# Reading an antibody interface on a DinB superfamily protein

The surface this antibody Fv covers is helical, with charged and polar side chains interspersed among hydrophobic ones. It belongs to a DinB superfamily protein from Pseudonocardiales, and the sequence shown may be a single domain.

Target: MGDDDVDLPEPPSAKAITALLREARSLSRRADKLSSTAAAVDDPTTQQLTAEACASMEQLVHHLMLLERQAQRGERSADRRR

Starting design: VH: QVQLQESGPGLVKPSETLSLTCTVSGGSVDSSDYYWGWIRQPPGKGLEWIGSIDSSDYTKYNPSLKSRVTISVDTSKNQFSLKMNSMTAADTAVYYCARIDFDLYKGTRLELILYFDYWGQGTLVTVSS VL: QSALTQPPSVSGAPGQRVAISCTGSSANTGEIEPVHWYQQLPRTAPKLLIYGGNIRPSGVPDRFSGSQSGTSASLVITGLQPEDEADYFCQSYDPSARAQVFGTGTKVTVL

The two are predicted to dock like this:
């Protein structure tokens, strides 16, 4: 299918970013659940590594939210030039 | 402009559950651009963050309250809600709902920041003994 | 309780400058997390004044400014006016508490 081929370098669309954001949110929720389970493991290294994983997933979610916001604003600006 | 309005009972008996709803107008809780939060303020005292939620049920709670707090969102009604179990006199406070925006902060390193850009008027909840 | 300490009160005459400090306790770095400021007029909800240490949202007068360095942040009000009489709160993320925390609050009195 021609629509599935991405041959040209284009800025990411809001739709593509939204799809990635949905997956990132799912991963972040699983990391939070892992962190809650890790609290019962009496091992400081395990607790620290799971806390770092949660923080990284939160940062990814927030960054994708900002990227989606920027892409949506860019699309509206391009439409107005016509 | 987005507007937020708290609703719920002003009086709760000790040991019972507080249930508050925040109705959003001029904007959508189903937006991926914002979180929605609850904050409380005991009379004459400071502010305490309770927790936050987005339209995908992605929640964060203040660890000091997490065991008795549930925040939920109802996108069909454009609302989000707070339930807090086992209320005591120490929980008497004005309860605010708020919209949470976020950004990149470029300091000594890149950080994500969260801040409360629009607040409801607040509703006083008294827990009478 | 709160990890952010503010003076309980500051005062100034109309036209003067007042400054409000917000001091955090960071266990590891000694650096305060990015700070946001809120104004709470009597019997009203807080209102965002400054975010990200120094950014003013649209509609906030330029006599309000913020800065931060090391373990503390500061809100400065120049050209103090009677309507600035309010409580002011700082807020930031506290990594050790894993929570958003607010400062202890500062009452500004206009003489």
């Amino acid at each position: 299918m021609g629509d599935d081929d991405v041959d040209l370098p284009e800025p990411p669309s809001a739709k593509a970013i939204t799809a990635l954001l949905r997956e990132a949110r799912s991963l972040s929720r699983r990391a939070d659940k892992l962190s809650s389970t890790a609290a019962a493991v009496d091992d400081p290294t395990t607790q620290q590594l799971t806390a770092e994983a949660c923080a990284s997933m939160e940062q990814l979610v927030h960054h994708l939210m900002l990227l989606e916001r920027q892409a949506q604003r860019g699309e509206r600006s391009a439409d107005r030039r016509r | 402009q987005v507007q937020l309005q708290e609703s719920g009972p002003g009086l709760v008996k000790p040991s019972e559950t507080l249930s508050l709803t925040c109705t959003v107008s001029g904007g959508s809780v189903d937006s991926s651009d914002y979180y929605w939060g609850w904050i409380r303020q005991p009379p004459g005292k400071g502010l305490e963050w309770i927790g936050s939620i987005d339209s995908s049920d992605y929640t964060k709670y203040n660890p000091s309250l997490k065991s008795r707090v549930t925040i939920s969102v109802d996108t069909s009604k454009n609302q989000f809600s707070l339930k807090m179990n086992s209320m005591t006199a120490a929980d008497t406070a004005v309860y605010y709902c708020a919209r949470i925006d976020f950004d990149l902060y470029k300091g000594t390193r890149l950080e994500l920041i969260l801040y409360f850009d629009y607040w409801g008027q607040g509703t006083l909840v008294t827990v009478s003994s | 309780q709160s990890a952010l300490t503010q003076p309980p009160s500051v005062s100034g005459a109309p036209g003067q400058r007042v400054a409000i400090s917000c001091t955090g306790s960071s266990a590891n770095t000694g650096e305060i997390e990015p700070v946001h400021w809120y104004q709470q007029l009597p019997r009203t909800a807080p209102k965002l004044l400054i975010y990200g240490g120094n950014i003013r949202p649209s509609g906030v007068p330029d006599r309000f400014s913020g800065s931060q360095s090391g373990t503390s942040a500061s809100l400065v009000i120049t050209g103090l006016q009677p309507e600035d009489e309010a409580d002011y709160f700082c807020q930031s993320y506290d990594p050790s508490a894993r929570a958003q925390v607010f400062g202890t609050g500062t009452k500004v009195t206009v003489l």

Every structure and outcome here is computed, and nothing was measured in a lab. H: and L: mark the binder's heavy and light chains, while target residues have no prefix. Numbering runs sequentially along each chain and follows no antibody scheme. Each variant is made from the baseline, the best design so far, and compared with it.

## CDR-H1 and CDR-H2

The starting design has no reliably modelled pose, so its contacts are unknown. Is H:Tyr35→Trp + H:Lys60→Tyr, in CDR-H1 and CDR-H2 respectively, expected to bind better or worse?

Worse; predicted binding drops, and the starting design stays. Both edits introduce bulky aromatic side chains, but the pose is still uncertain, so neither can be singled out.

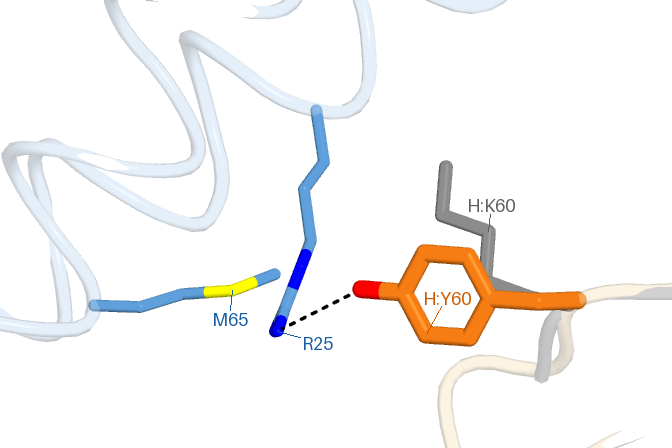
H:Lys60→Tyr near Arg25 and Met65, with the old binder laid onto the new pose; in close-ups the old side chain is gray, the new one orange and target residues blue. Each close-up shows one of several predicted models, with close polar atoms joined by dashes; some don't hold up in repeat predictions, and the text doesn't count them.

H:Ser32, in CDR-H1, likewise has no known partner. What consequence does H:Ser32→Asp have?

Essentially none; computed binding is about the same, and the edit is not kept. The added negative charge brings no dependable pose to interpret.

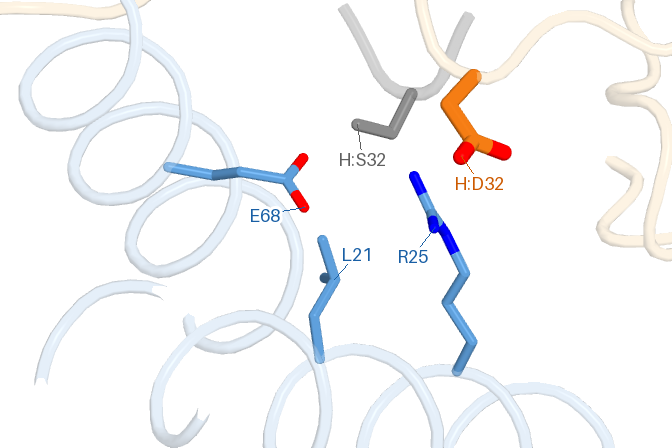
H:Ser32→Asp with target Leu21, Arg25 and Glu68.

H:Ser56 lies in CDR-H2, its contacts also undefined. Is H:Ser56→Arg a gain, a loss or a wash?

A predicted gain, and this becomes the baseline. A credible pose appears, with H:Arg56 resting against Arg25 and making a backbone hydrogen bond with Arg29. Charge attraction cannot explain an arginine among arginines, but the long side chain may offer useful packing surface.

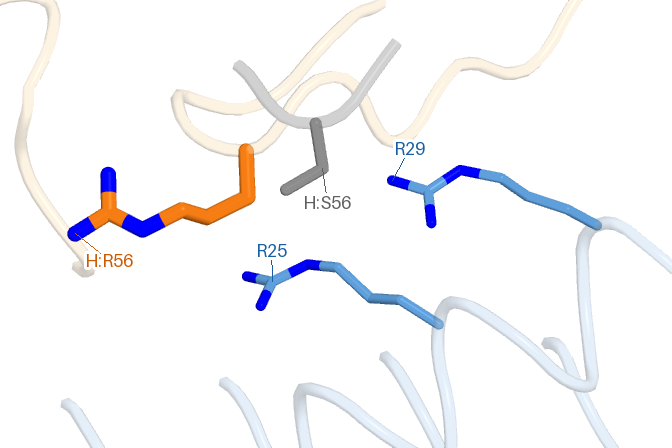
H:Ser56→Arg with target Arg25 and Arg29.

H:Tyr35 now hydrogen-bonds to His62 and lies against Met65, while L:Pro95 in CDR-L3 has no lasting target contact. What outcome is expected for H:Tyr35→Val + L:Pro95→Asn?

Binding is likely improved, and both edits carry forward. H:Val35 only grazes Met65 and L:Asn95 makes no stable contact, but L:Arg98 now meets Cys54. A smaller residue at H:35 may let the loops settle differently, although the light-chain edit could equally be responsible.

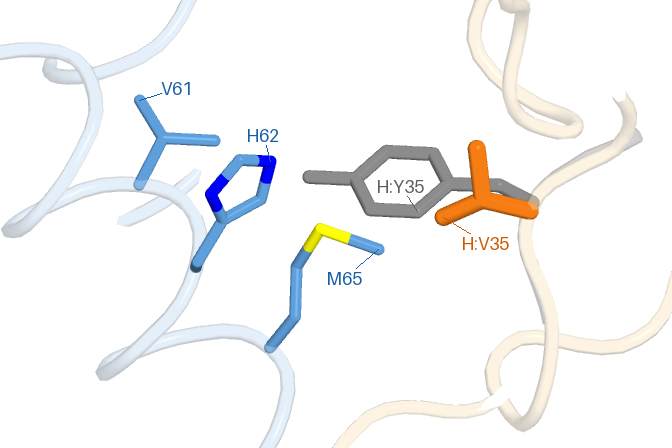
H:Tyr35→Val with target Val61, His62 and Met65.

H:Tyr58 in CDR-H2 nestles against Arg25, Ser28 and Val61 and hydrogen-bonds to Ser28. Does H:Tyr58→Asp strengthen binding?

No, predicted binding gets much weaker, and the baseline stands. The variant no longer has a well-defined pose. Tyrosine combines a broad ring with a hydroxyl, and a short carboxylate probably cannot fill the same space, even with arginines nearby.

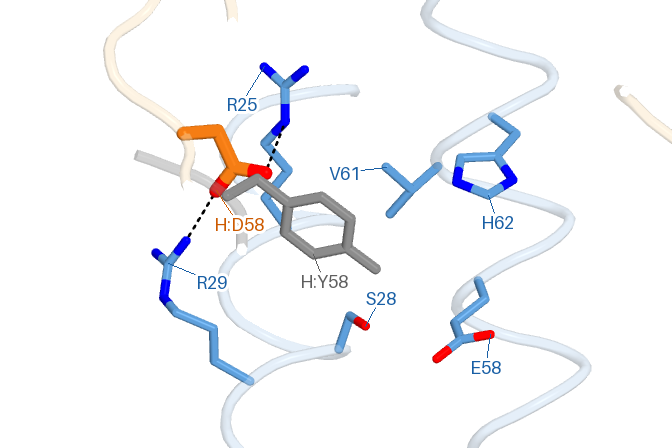
H:Tyr58→Asp with target residues including Arg25, Ser28 and Val61.

H:Asp54, also in CDR-H2, forms a salt bridge with Arg25. Would H:Asp54→Arg make a stronger or a weaker candidate?

Weaker, the prediction suggests, so it is set aside. H:Arg54 lies along Met65, hydrogen-bonds to its backbone and pairs with Glu68, while H:Asp57 takes over Arg25. However, H:Arg56 loses its contacts with Arg25 and Arg29, and H:Tyr58 loses its bond to Ser28. The new interactions apparently do not repay the disturbance to the loop.

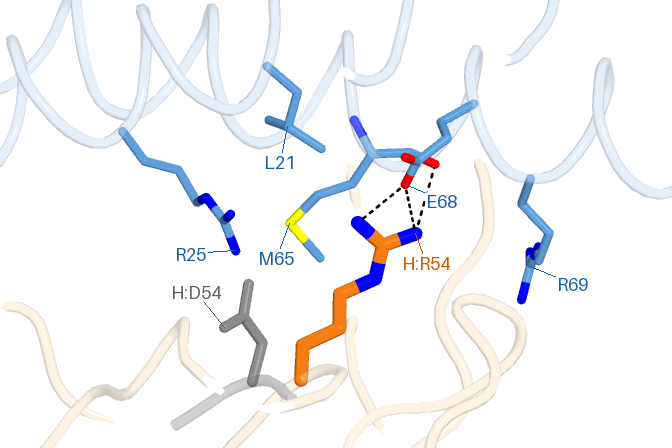
H:Asp54→Arg with target residues including Arg25, Met65 and Glu68.

H:Asp54→Asn keeps roughly the shape of the residue that pairs with Arg25 but removes its charge. Should it bind better or worse than the baseline?

Far worse; predicted binding drops sharply, the pose becomes uncertain and aspartate stays. The negative charge therefore seems important. Arginine may have cost less because it reaches alternative partners that asparagine cannot.

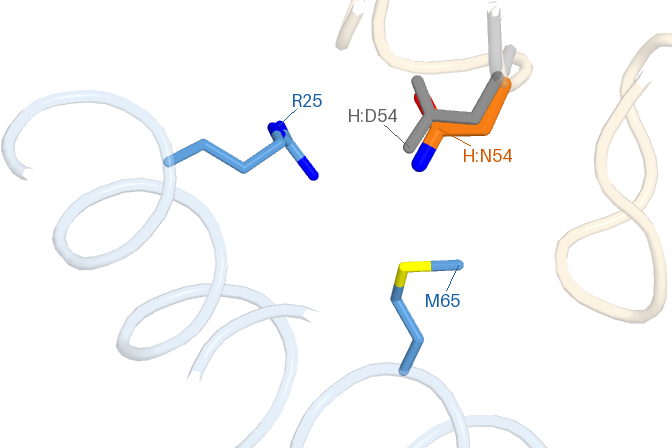
H:Asp54→Asn with target Arg25 and Met65.

Back in CDR-H1, H:Val35 just brushes Met65. What does H:Val35→Thr do to binding?

Modelled binding becomes stronger, giving a new baseline. H:Thr35 sits properly against Met65, as does H:Asp54. In CDR-H3, H:Phe102 trades Arg69 for His62, and H:Leu104 reaches Gln59. Threonine is about the size of valine, so its hydroxyl may suit this partly polar setting and help neighbouring loops seat.

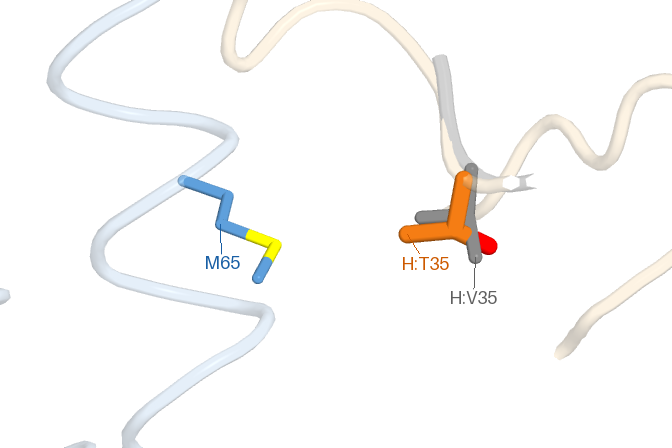
H:Val35→Thr with target Met65.

## CDR-H2 together with CDR-H3

H:Tyr58 still contacts Arg25, Ser28 and Val61, and H:Leu110 in CDR-H3 makes a backbone hydrogen bond with Gln59. Is H:Tyr58→Asp + H:Leu110→Phe a gain, a loss or a wash?

A large predicted loss, and neither edit is kept. H:Asp58 forms salt bridges with Arg25 and Arg29 but gives up Ser28 and Val61, while H:Phe110 hardly reaches Gln59. The aspartate edit was already very costly alone, so the new ion pairs probably cannot replace the ring. The effect of H:Phe110 remains unresolved.

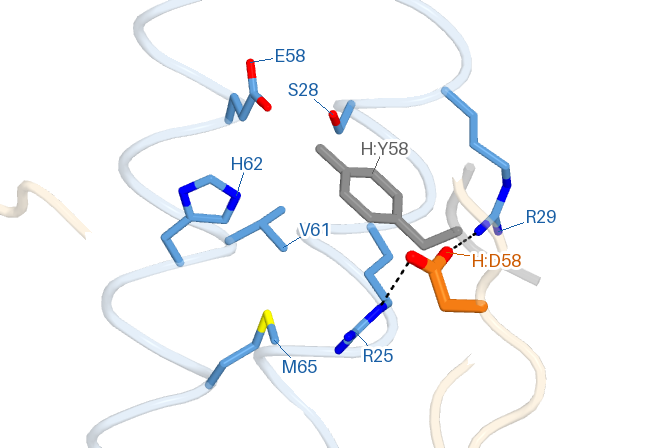
H:Tyr58→Asp with target residues including Arg25, Ser28, Arg29 and Val61.

H:Arg56 contacts Arg25 and Arg29, whereas H:Ile113 in CDR-H3 has no persistent partner on the target. What is expected of H:Arg56→Ser + H:Ile113→Pro?

Binding is likely much impaired, so the baseline holds. H:Ser56 keeps the same contacts and H:Pro113 makes none that last, so local contacts do not explain the drop. Elsewhere, H:Ser32, H:Asp33 and H:Asp54 lose their packing with Glu68, Arg69 and Met65, respectively. Serine fared worse than arginine earlier, and proline may distort CDR-H3, so either edit could contribute.

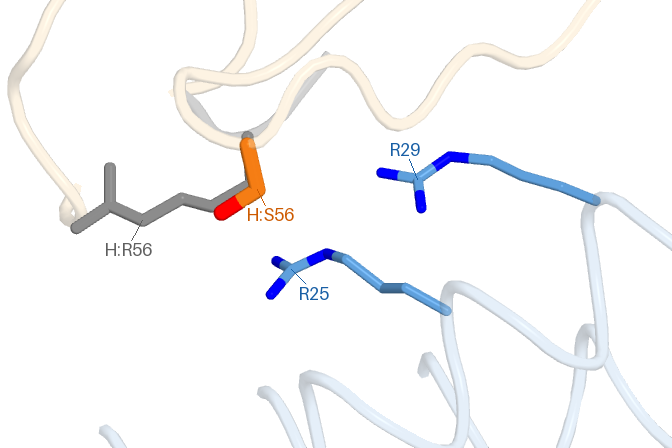
H:Arg56→Ser with target Arg25 and Arg29.

H:Leu110 engages Gln59 through a backbone hydrogen bond. Does H:Leu110→Gln strengthen binding?

No, computed binding gets weaker, and leucine stays. H:Gln110 has no consistent target contact, H:Leu104 leaves Gln59, and H:Phe102 shifts from His62 to Arg69. The leucine side chain may help hold the loop in shape, which would explain how a side-chain edit removes a backbone interaction.

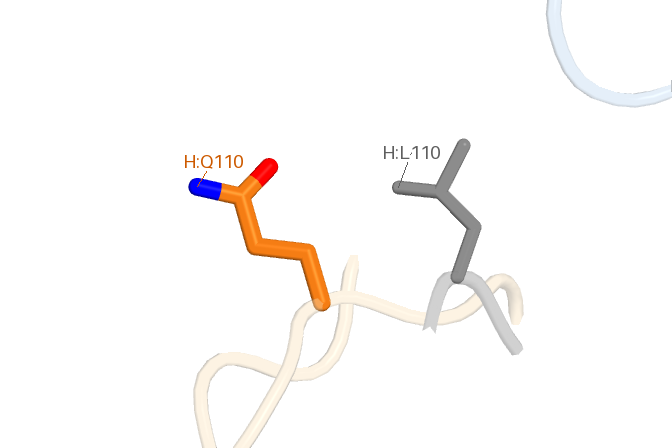
H:Leu110→Gln, with the old binder laid onto the new pose and no target residue close enough to draw.

H:Lys60 forms salt bridges with Asp32 and Glu58, and H:Leu114 in CDR-H3 leans on His62. Would H:Lys60→Leu + H:Leu114→Arg be a stronger or a weaker candidate?

Weaker, by prediction, and it is dropped. H:Leu60 still touches Glu58 but cannot form an ion pair. H:Arg114 pairs with Glu58 while keeping His62, and H:Lys66 picks up Asp32. Both acids thus find new partners, yet H:Leu104 and H:Leu110 lose Gln59, and H:Leu112 loses Glu58. The displaced CDR-H3 contacts may be the cost, though the two edits cannot be separated.

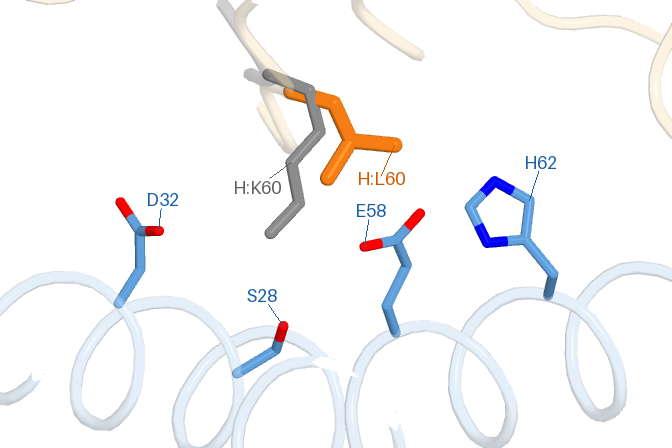
H:Lys60→Leu with target Ser28, Asp32, Glu58 and His62.

## CDR-H3 along the His62 helix

H:Leu112 fits against Glu58 and His62. Is H:Leu112→His predicted to bind better or worse?

Far worse; the baseline is unchanged. H:His112 only skims Glu58, Gln59 and His62. H:Leu104 loses Gln59 and His63, and H:Leu110 loses its hydrogen bond. Although its partners are polar, this position seems to need leucine's nonpolar shape, which a flat, polar ring reproduces poorly.

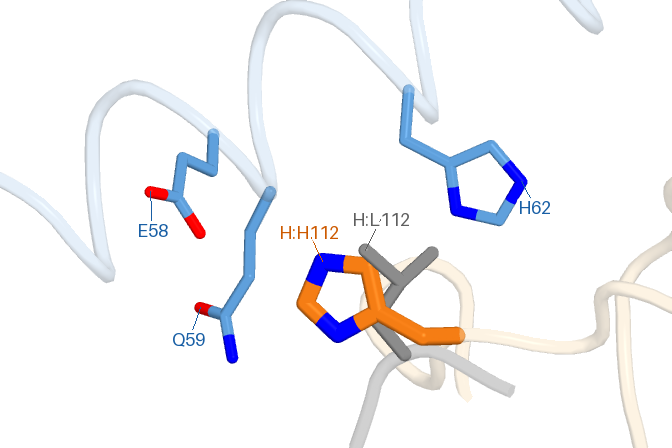
H:Leu112→His with target Glu58, Gln59 and His62.

H:Phe102 sits among His62, Met65 and Leu66. What consequence does H:Phe102→Tyr have?

Predicted binding becomes much weaker, so phenylalanine stays. H:Tyr102 keeps Met65 and Leu66 but moves from His62 to Arg69, where it makes a backbone hydrogen bond. H:Asp54 also loses Met65, and H:Leu104 loses Gln59. The largely hydrophobic site probably accommodates the extra hydroxyl poorly.

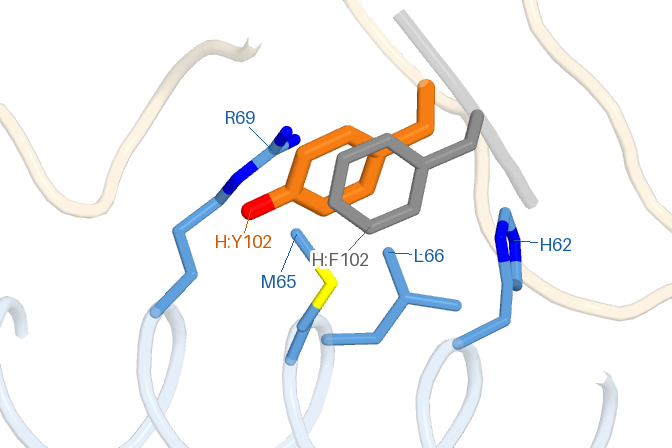
H:Phe102→Tyr with target His62, Met65, Leu66 and Arg69.

H:Asp57 in CDR-H2 makes only glancing contact with Arg29, while H:Phe102 occupies the patch around Met65. Is H:Asp57→Gly + H:Phe102→Glu a gain, a loss or a wash?

A large computed loss, and the pair is discarded. The binder takes a different pose, with H:Gly57 making no stable contact and H:Glu102 forming only a backbone hydrogen bond with Arg69. Replacing the ring with a charge is a plausible cause, given the tyrosine result, but glycine may also loosen CDR-H2.

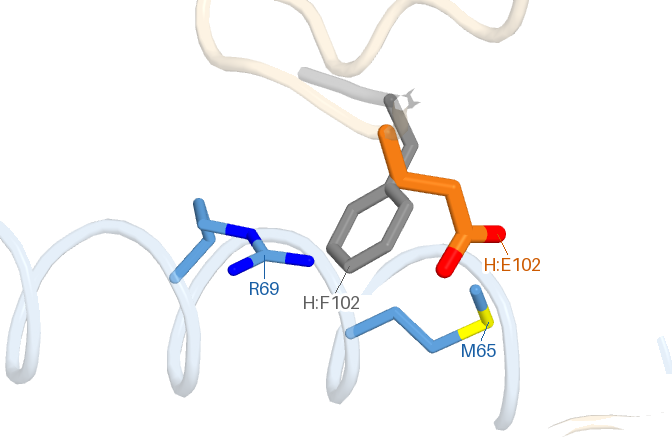
H:Phe102→Glu near target Met65 and Arg69, with the old binder laid onto the new pose.

## What this surface asks of a binder

The best design carries H:Tyr35→Thr + H:Ser56→Arg + L:Pro95→Asn. It is predicted to bind far better than the start, with a moderately confident interface.

Final design: VH: QVQLQESGPGLVKPSETLSLTCTVSGGSVDSSDYTWGWIRQPPGKGLEWIGSIDSRDYTKYNPSLKSRVTISVDTSKNQFSLKMNSMTAADTAVYYCARIDFDLYKGTRLELILYFDYWGQGTLVTVSS VL: QSALTQPPSVSGAPGQRVAISCTGSSANTGEIEPVHWYQQLPRTAPKLLIYGGNIRPSGVPDRFSGSQSGTSASLVITGLQPEDEADYFCQSYDNSARAQVFGTGTKVTVL

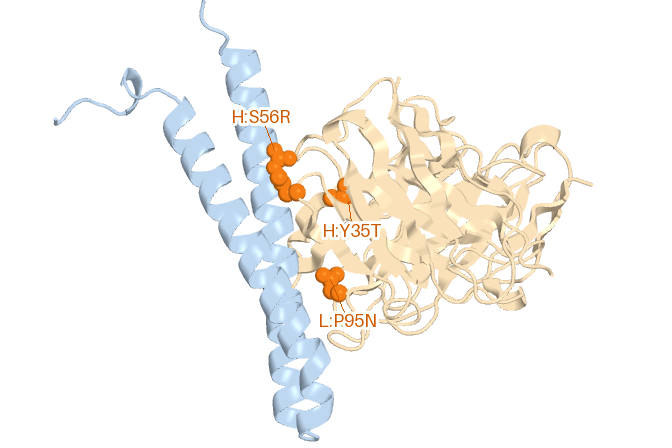
The whole final complex, with the target pale blue, the binder pale orange and side chains that differ from the start shown as orange spheres.

Around Arg25, the predictions favor a negative charge at H:54, arginine over serine at H:56, and a tyrosine at H:58 that also covers Ser28 and Val61. Beside Met65 they favor threonine at H:35. H:Lys60 complements Asp32 and Glu58, though it was never edited alone.

Along the His62 helix, they favor nonpolar side chains in CDR-H3: phenylalanine at H:102 against His62, Met65 and Leu66, and leucines at H:110 and H:112. H:Leu104 and H:Leu114 complete this modelled patch. The salt bridges from H:Asp101 to Arg69 and from L:Arg98 to Asp32 are also present, but untested.

The predictions argue against removing the negative charge at H:54, adding polarity at H:102, H:110 or H:112, and giving up close packing to gain a salt bridge.